# Substitutions in a minibinder against a PqqD family protein

A phenylalanine on one strand of the target, a PqqD family protein from Candidatus Portnoybacteria, lay against the second helix of an 88-residue minibinder. The binder's third strand paired with that target strand, while its first helix covered a neighboring patch. All structures and binding effects described here were computed, not measured.

Target sequence: MEKLNSIYRKNPTVVTKKIGDRIIIVPTQQQTNDFESVFSLNDMAAGIWVMIDGQTPLSTIKERIFQTFDVAPKQAHKDLTDFVLRLKGLNMILLC

Starting binder: MKFIDLDEEEIEEFIEAKNLAAELIRDLRKSLKEGDEEDRFLLRALLRKFIKAYRILAEAIENGDAKDFAFFFFDPDGGMIRFRVKEN

Here is the predicted structure of the unmutated complex.
């Protein structure tokens, strides 16, 4: 269960690239810069990813999603928590 | 080598992934041509992987099935599409 006062930072092994209008994230091996998977993020996921900066609590990220995207507050909460859990399971973010 | 038959939903997902790969290939080529890349090696590696992904997806869509070793893993939930392309 993700607490909204939690603050996450990006795993430093994950490379972020903007290609055209899209954000691409690449989890790499620390020692070889080797990668198996490349992820393309949609607009909301890209916004969340950018806001994961080691200083912004999830409650603030949730409010910014609601203000920026045409989603209901309950849906914004679900979308954020689901995405955070997925990033955590893929070791792309770390709890501060 | 093992082939997996695709149902209609899987074919639609593969079409979406193929179109995304095509857009990324175009934009990667533009980025490499414009010459503003401190990580040009990474961009070229990404370009190769998306070209391979495009070809695998196009073949799978045409045949209605996919090779299990060249399987393009597609994860549509949560705002991410994963391109998992093996070298061999």
């Amino acid at each position: 269960m993700e607490k909204l006062n939690s603050i996450y930072r990006k795993n430093p092994t994950v490379v972020t690239k903007k290609i055209g209008d899209r954000i691409i994230i690449v989890p790499t091996q620390q020692q070889t810069n080797d990668f198996e998977s490349v992820f393309s993020l949609n607009d909301m996921a890209a916004g969340i990813w950018v806001m994961i900066d080691g200083q912004t609590p999830l409650s603030t990220i949730k409010e910014r999603i609601f203000q920026t995207f045409d989603v209901a507050p309950k849906q914004a909460h679900k979308d954020l928590t689901d995405f955070v859990l997925r990033l955590k399971g893929l070791n792309m973010i770390l709890l501060c | 080598m093992k082939f997996i038959d695709l149902d209609e939903e899987e074919i639609e997902e593969f079409i979406e992934a193929k179109n995304l790969a095509a857009e990324l290939i175009r934009d990667l080529r533009k980025s490499l041509k414009e010459g503003d890349e401190e990580d040009r090696f990474l961009l070229r590696a990404l370009l190769r992987k998306f070209i391979k992904a495009y070809r695998i997806l196009a073949e799978a869509i045409e045949n209605g099935d996919a090779k299990d070793f060249a399987f393009f893993f597609f994860d549509p939930d949560g705002g991410m599409i994963r391109f998992r392309v093996k070298e061999n």

Each candidate carried binder substitutions and was compared with the parent sequence, the best design up to that point.

## G78L

Binder loop residue Gly78 only grazed target Ala45, Phe83 and Arg86. G78L was predicted to yield a binder equivalent to the parent sequence and was not kept. Leucine rested against target Asp82 and Arg86, charged partners that probably offered little hydrophobic burial.

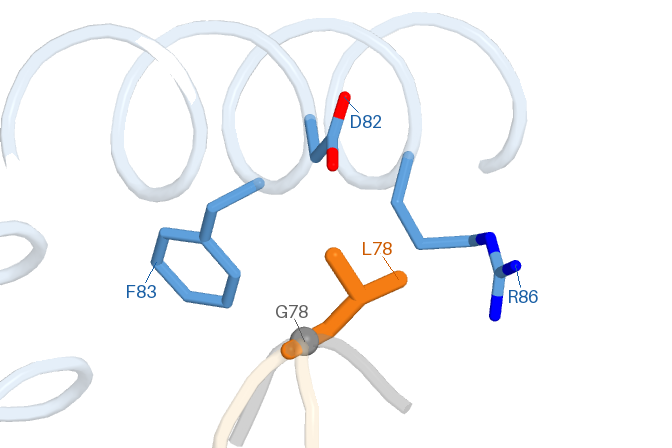
G78L near target Asp82, Phe83 and Arg86, with the old side chain in gray, the new one in orange and target residues in blue. The close-ups each come from a single predicted structure, whose polar contacts are dashed; the discussion ignores those that don't recur across predictions.

## R84I

Arg84, on the binder's third strand, formed a salt bridge with target Glu36. Following R84I, the complex showed unchanged predicted binding, and arginine stayed. Isoleucine only brushed target Glu36 and Ser37, suggesting that the ion pair contributed little.

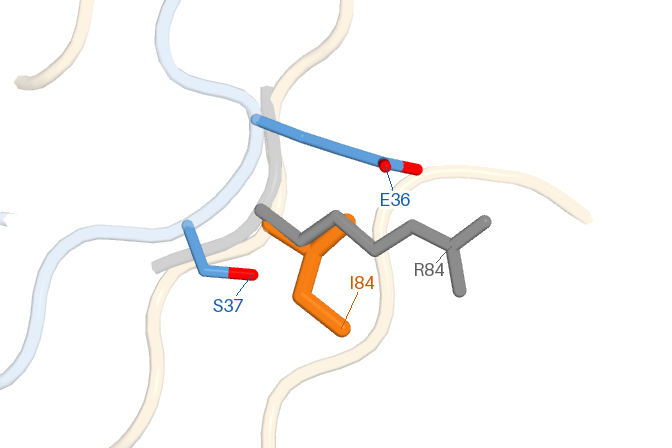
R84I beside target Glu36 and Ser37.

## I81V

Ile81, on the same binder strand, shared a backbone hydrogen bond with target Ser40. The predicted consequence of I81V was strengthened binding, and this candidate became the parent sequence. Valine made the same bond, so the contacts did not explain the gain.

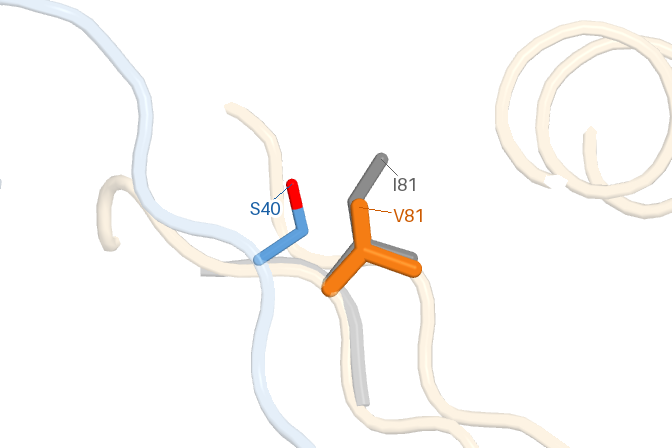
I81V opposite target Ser40.

## S31M/K86P/E87K

Binder Ser31 (first helix), Lys86 (third strand) and Glu87 (the following loop) had no persistent target contacts. S31M/K86P/E87K was predicted to favor complex formation, and all three were carried forward.

Met31 lay against target Ile19 and Pro86 against target Phe35. Lys87 ran along target Asn33 through Glu36, hydrogen bonding to the backbone of Thr32 and pairing backbones with Asp34. Binder Lys49 gained a salt bridge to target Glu36, while binder Leu42 and Ala45 left target Phe35. Longer strand pairing and a charge better suited to this acidic stretch may have helped, although no substitution could be credited alone.

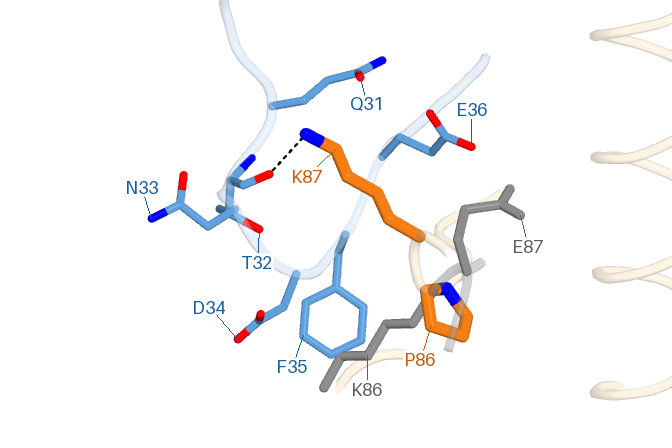
E87K and K86P along target Gln31 through Glu36.

## V81L

Binder Val81 met the target through its backbone bond to Ser40. V81L gave a binder modelled as comparable to the parent sequence, which kept valine. Leucine preserved the bond, and the contacts did not reveal why both residues apparently outperformed isoleucine.

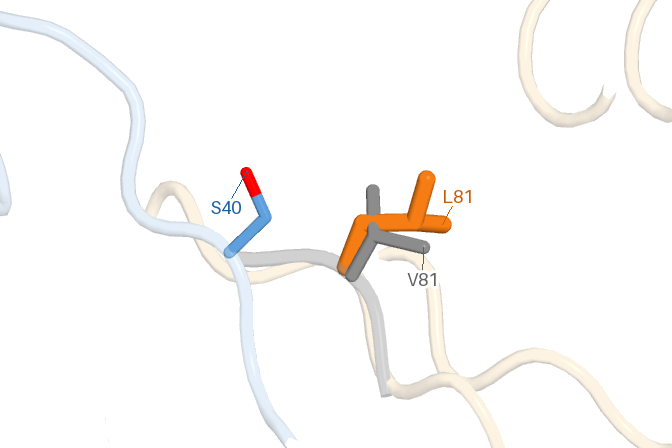
V81L opposite target Ser40.

## M31Q

Met31, in the binder's first helix, rested on target Ile19. After M31Q, computed binding was essentially unchanged, and methionine remained. Glutamine hydrogen bonded to the backbone of target Lys18 and Gly20, and binder Asp27 regained contact with target Ile19. Polar bonding apparently made up for the lost hydrophobic contact.

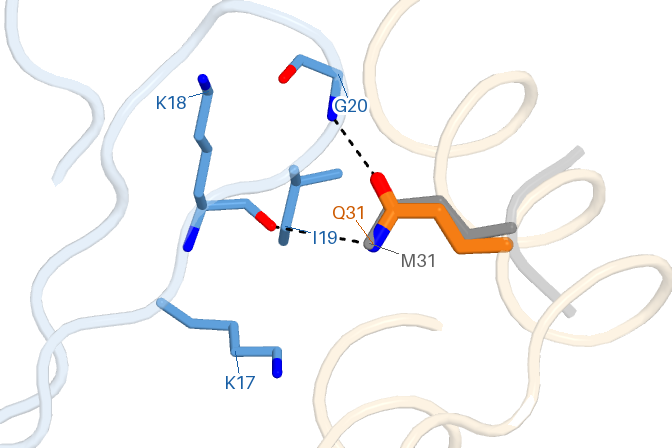
M31Q beside target Lys17, Lys18, Ile19 and Gly20.

## L20S/E37Q/R82W/R84H

Binder Leu20 (first helix) touched target Arg22, and loop residue Glu37 formed a salt bridge with target Lys17. On the binder's third strand, Arg82 contacted target Ser37 and Phe39, and Arg84 now lay on target Phe35. The expected consequence of L20S/E37Q/R82W/R84H was weakened binding, so the set was dropped.

Trp82 additionally reached target Leu90, and His84 added a hydrogen bond to target Ser37. However, Ser20 left target Arg22 and Gln37 lost the salt bridge. These losses may have outweighed the gains.

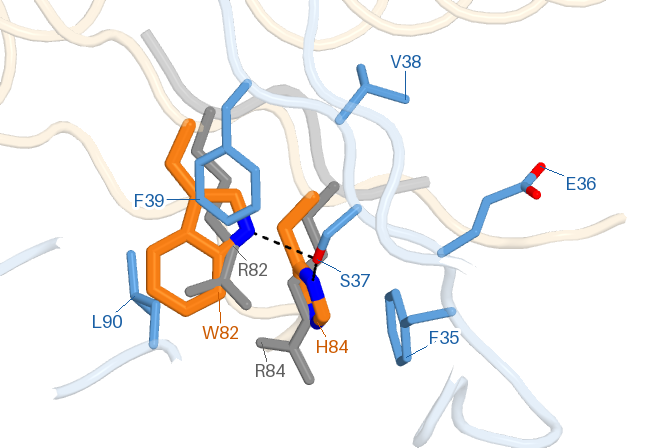
R82W and R84H near target Phe35 through Phe39 and Leu90.

## K87Q

Lys87, in the binder's terminal loop, spanned target Thr32 through Glu36. K87Q was predicted to leave complex formation unaffected and was not adopted. Glutamine retained the backbone pairing with target Asp34 and hydrogen bonded to Glu36, suggesting that a positive charge was not required.

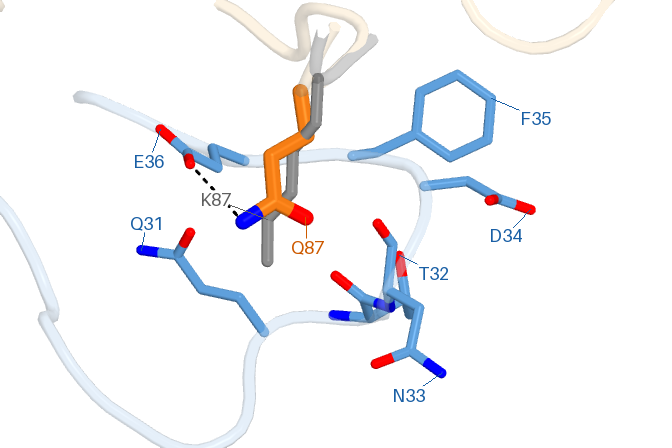
K87Q along target Gln31 through Glu36.

## F69M/D75Y/F83L/V85I

In the binder's loops, Phe69 touched target Phe35 and Asp75 formed a salt bridge with target Arg86. Binder strand residues Phe83 and Val85 paired with target Val38 and Glu36, respectively, with the phenylalanine also packing against Val38. F69M/D75Y/F83L/V85I yielded a looser predicted binder and was discarded.

Met69 kept its contact and both backbone pairings survived. Tyr75 lost the salt bridge, Leu83 lost the packing against target Val38, and binder Phe50 left target Ile24. Thinner hydrophobic packing was a plausible but unisolated cause.

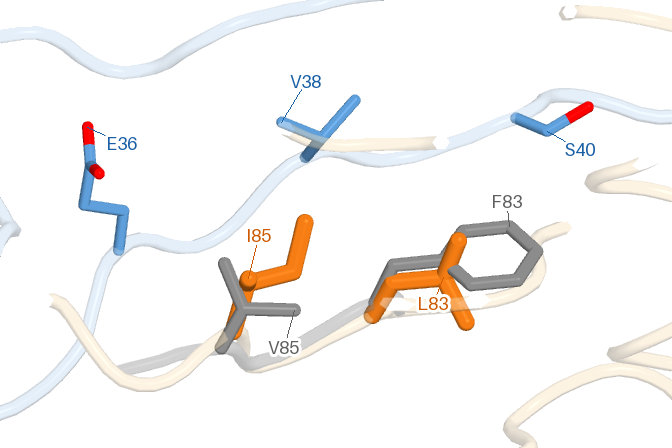
F83L and V85I near target Glu36, Val38 and Ser40.

## L28Y/D75Q/K87E

Binder Leu28 (first helix) rested on target Ile19, Asp75 paired with target Arg86, and Lys87 followed target Thr32 through Glu36. Following L28Y/D75Q/K87E, predicted binding was severely impaired, and the parent sequence was retained.

No reliable bound arrangement emerged, so new contacts could not be assigned. Tyrosine may have crowded target Ile19, or glutamate may have been repelled by target Asp34 and Glu36, though the starting binder had accommodated Glu87.

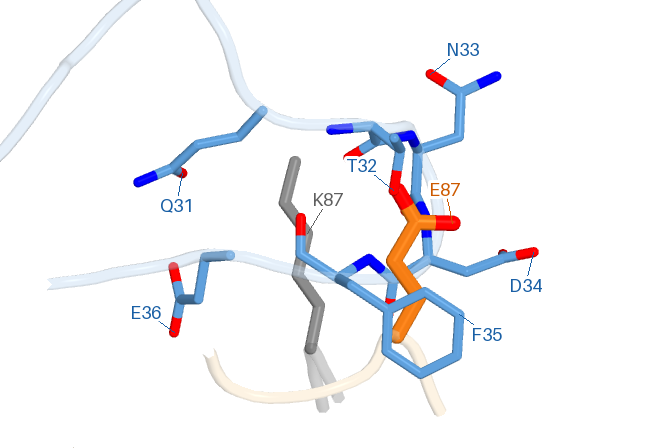
K87E near target Gln31 through Glu36, with the variant laid onto the earlier design's pose.

## R82K

Binder strand residue Arg82 lay across target Ser37 and Phe39 and hydrogen bonded to the serine. The computed consequence of R82K was preserved binding, and arginine stayed. Lysine kept the packing without the hydrogen bond, which therefore seemed dispensable, while binder Phe73 gained contact with target Arg86.

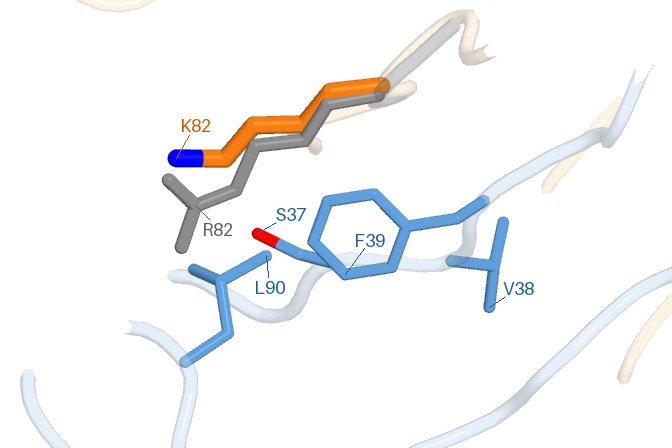
R82K near target Ser37, Val38, Phe39 and Leu90.

## L28T/K49I/A66V/F69E

Binder Leu28 touched target Ile19, Lys49 (second helix) formed a salt bridge with target Glu36, and Phe69 lay on target Phe35. Ala66, in the binder's second strand, had no stable target contact. L28T/K49I/A66V/F69E was predicted to favor complex formation and became the parent sequence.

Thr28 only skimmed target Ile19, but binder Leu46 and Phe50 now packed against it, with Leu46 also reaching target Lys17. Ile49 contacted target Glu36 and Val38, as Phe50 left the latter. Glu69 stayed on target Phe35, and Val66 remained off the interface. Hydrophobic repacking of the second helix may have accounted for the joint gain.

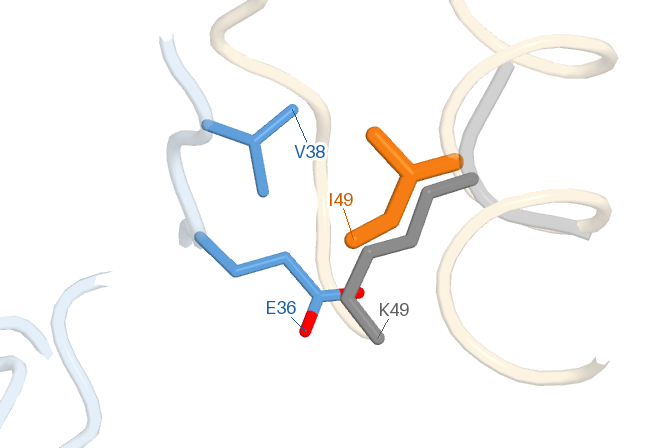
K49I beside target Glu36 and Val38.

## E23L

Glu23, in the binder's first helix, formed a salt bridge with target Arg22. E23L produced a binder expected to match the parent sequence and was not kept. Leucine found no lasting partner, suggesting that this ion pair was also of little value.

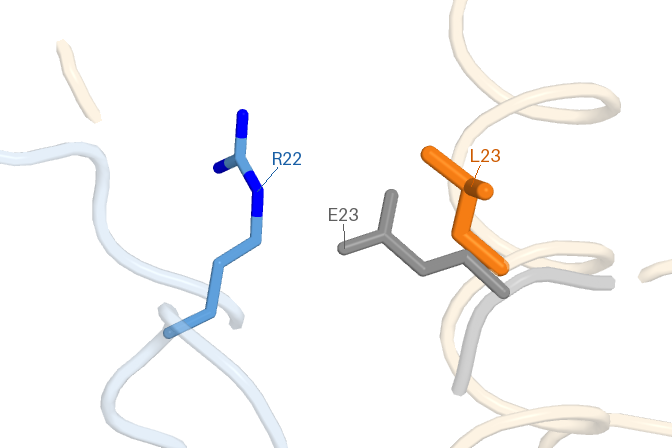
E23L near target Arg22.

## E69L/F73L/F83H/V85K

Binder Glu69 touched target Phe35, while Phe73, also in a loop, had no regular partner. Binder Phe83 and Val85 paired with target Val38 and Glu36. Following E69L/F73L/F83H/V85K, the complex showed greatly impaired predicted binding, and the candidate was rejected.

The binder shifted, none of the substituted residues held a target contact, and binder Leu43 and Leu46 left target Lys17. Polar side chains at the hydrophobic strand positions 83 and 85 may have disrupted the pairing.

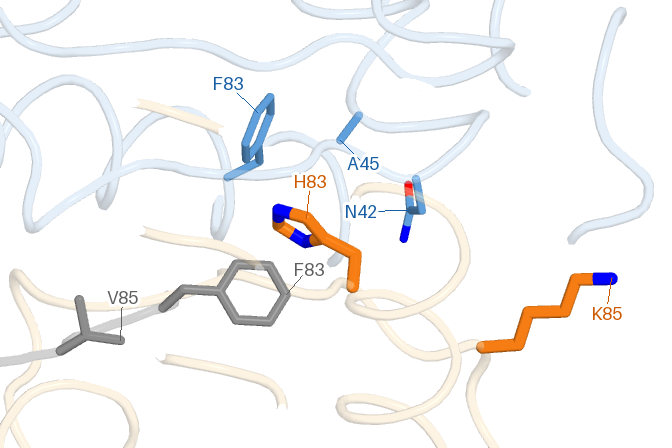
F83H and V85K with target Asn42, Ala45 and Phe83, the old binder laid onto the new pose.

## E69T/G79F/V85K

Binder Glu69 lay on target Phe35, while loop residue Gly79 and strand residue Val85 made backbone bonds to target Asn42 and Glu36. The modelled consequence of E69T/G79F/V85K was sharply weakened binding, and none was retained.

Thr69 lost contact and the strand slipped out of register, with Phe79 pairing with target Ser40 and Lys85 with target Asp34. Binder Leu46 also left target Ile19. Both displaced candidates carried V85K, which cast suspicion on lysine, but both also replaced Glu69, and here the loss of a flexible glycine may have contributed.

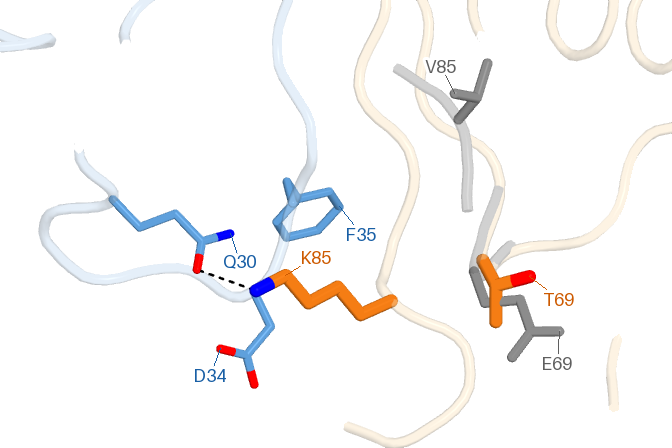
V85K and E69T with target Gln30, Asp34 and Phe35, the old binder laid onto the new pose.

## F73I

Binder loop residue Phe73 had no consistent target contact. F73I was expected to leave complex formation unaffected, and phenylalanine remained. Isoleucine likewise found no partner, consistent with a peripheral position.

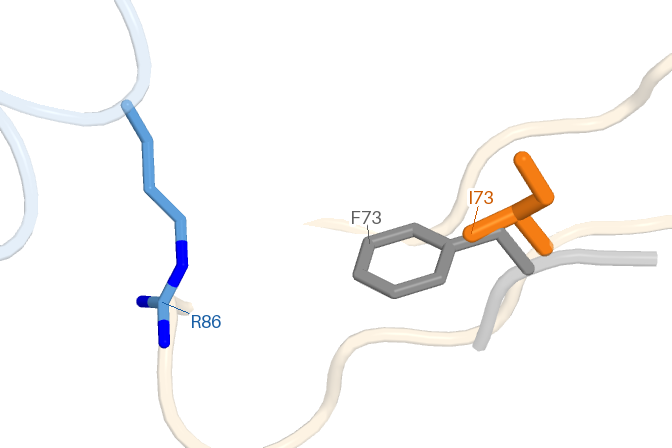
F73I near target Arg86.

## M31H

Binder Met31 still rested on target Ile19. M31H yielded a predicted binder on a par with the parent sequence and was set aside. Histidine hydrogen bonded to the backbone of target Gly20, while binder Leu46 lost contact with target Ile19. As with glutamine, a polar contact appeared to serve equally well.

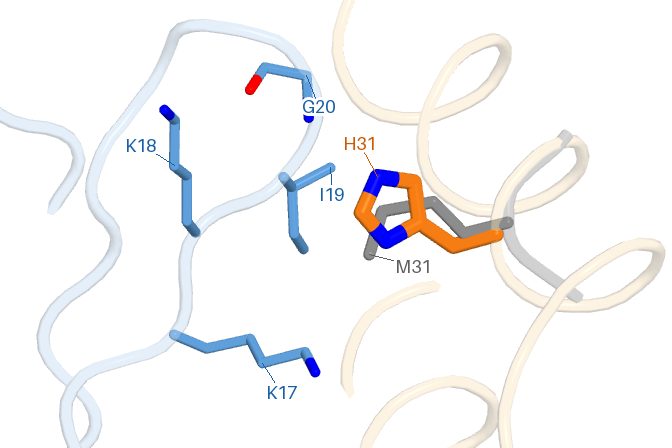
M31H beside target Lys17, Lys18, Ile19 and Gly20.

## T28I/R48H/V81E/K87F

Binder Thr28 grazed target Ile19, and Arg48 (second helix) had no steady partner. Val81 paired with target Ser40, and Lys87 spanned target Thr32 through Glu36. Following T28I/R48H/V81E/K87F, computed binding was impaired, and the parent sequence stood.

Ile28 packed against target Ile19, His48 stayed off the interface, and Glu81 kept the backbone bond. Phe87 retained most contacts but lost the hydrogen bond to target Thr32, and the salt bridge from binder Glu23 to target Arg22 disappeared. Similar losses had been tolerated separately, so a charge at position 81 or an aromatic ring on the acidic stretch seemed likelier causes.

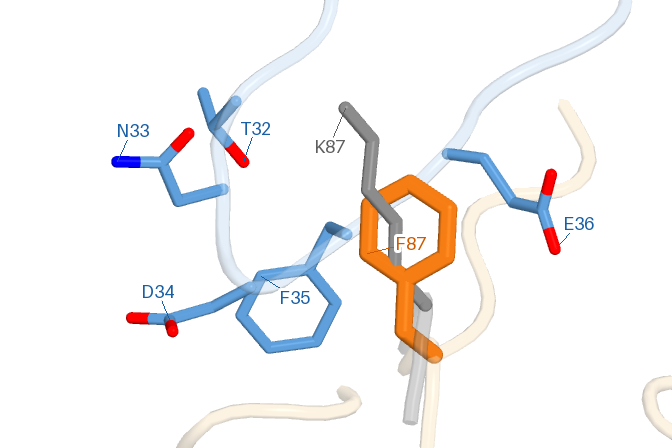
K87F along target Thr32 through Glu36.

## I49V/F73N/D75N/R82N

Binder Ile49 touched target Glu36 and Val38, Phe73 had no partner, Asp75 formed a salt bridge with target Arg86, and Arg82 contacted target Ser37 and Phe39. The predicted consequence of I49V/F73N/D75N/R82N was preserved binding, and the set was not adopted.

Val49 kept its contacts, Asn73 made none, and Asn82 still reached target Ser37 and Phe39. Asn75 only brushed target Arg86, so losing that salt bridge alone was unlikely to explain the earlier declines with D75Y and D75Q.

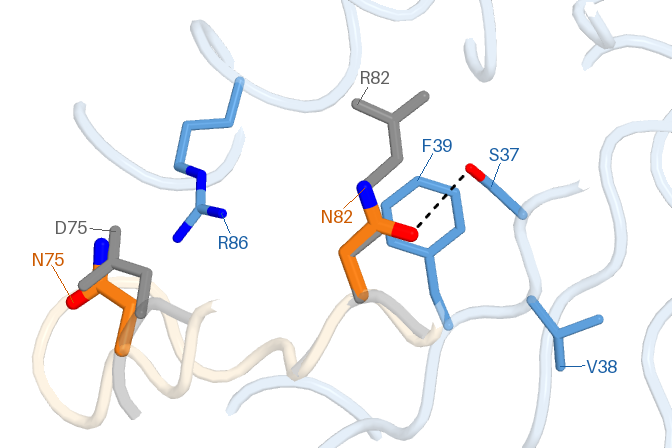
R82N and D75N near target Ser37, Val38, Phe39 and Arg86.

## Final design

The best design carried L28T/S31M/K49I/A66V/F69E/I81V/K86P/E87K. It was predicted to bind far better than the starting binder, with a confidently modelled interface.

Final binder: MKFIDLDEEEIEEFIEAKNLAAELIRDTRKMLKEGDEEDRFLLRALLRIFIKAYRILAEAIENGDVKDEAFFFFDPDGGMVRFRVPKN

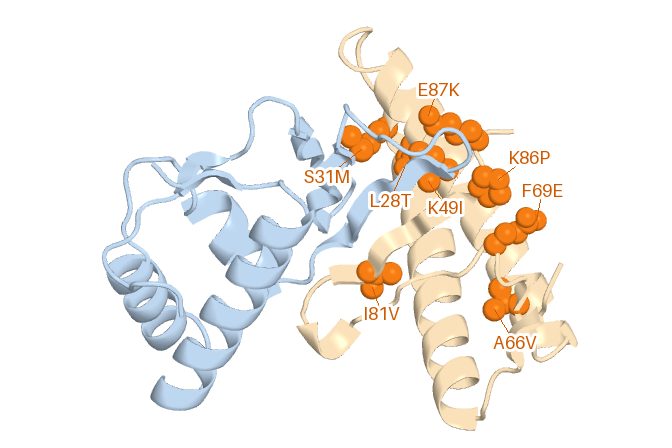
The final complex, with the target in pale blue, the binder in pale orange and side chains that differ from the start as orange spheres.

## What the target favors

The predictions favored a binder strand paired in register with the target, with binder positions 79, 81, 83, 85 and 87 bonding to target Asn42, Ser40, Val38, Glu36 and Asp34. The preferred residues were glycine at 79, valine or leucine at 81, phenylalanine at 83, valine at 85, and lysine or glutamine at 87. Binder Met80 lay against target Phe39, Leu41 and Phe83, and binder Pro86 against target Phe35, although neither contribution was isolated.

The models also favored hydrophobic cover of target Ile19, Ile24 and Val38 by binder Leu24, Leu43, Leu46, Ile49 and Phe50. Binder position 31 accepted methionine or a hydrogen bond donor, and positions 73 and 82 tolerated several side chains. Salt bridges from binder positions 23, 75 and 84 appeared dispensable.

The combinations to avoid were those that placed polar or charged residues at binder positions 81, 83 or 85, bulk at 79, or glutamate or phenylalanine at 87. Most large predicted losses came with a displaced binder, but all involved several substitutions, so these warnings remained inferences about groups of changes.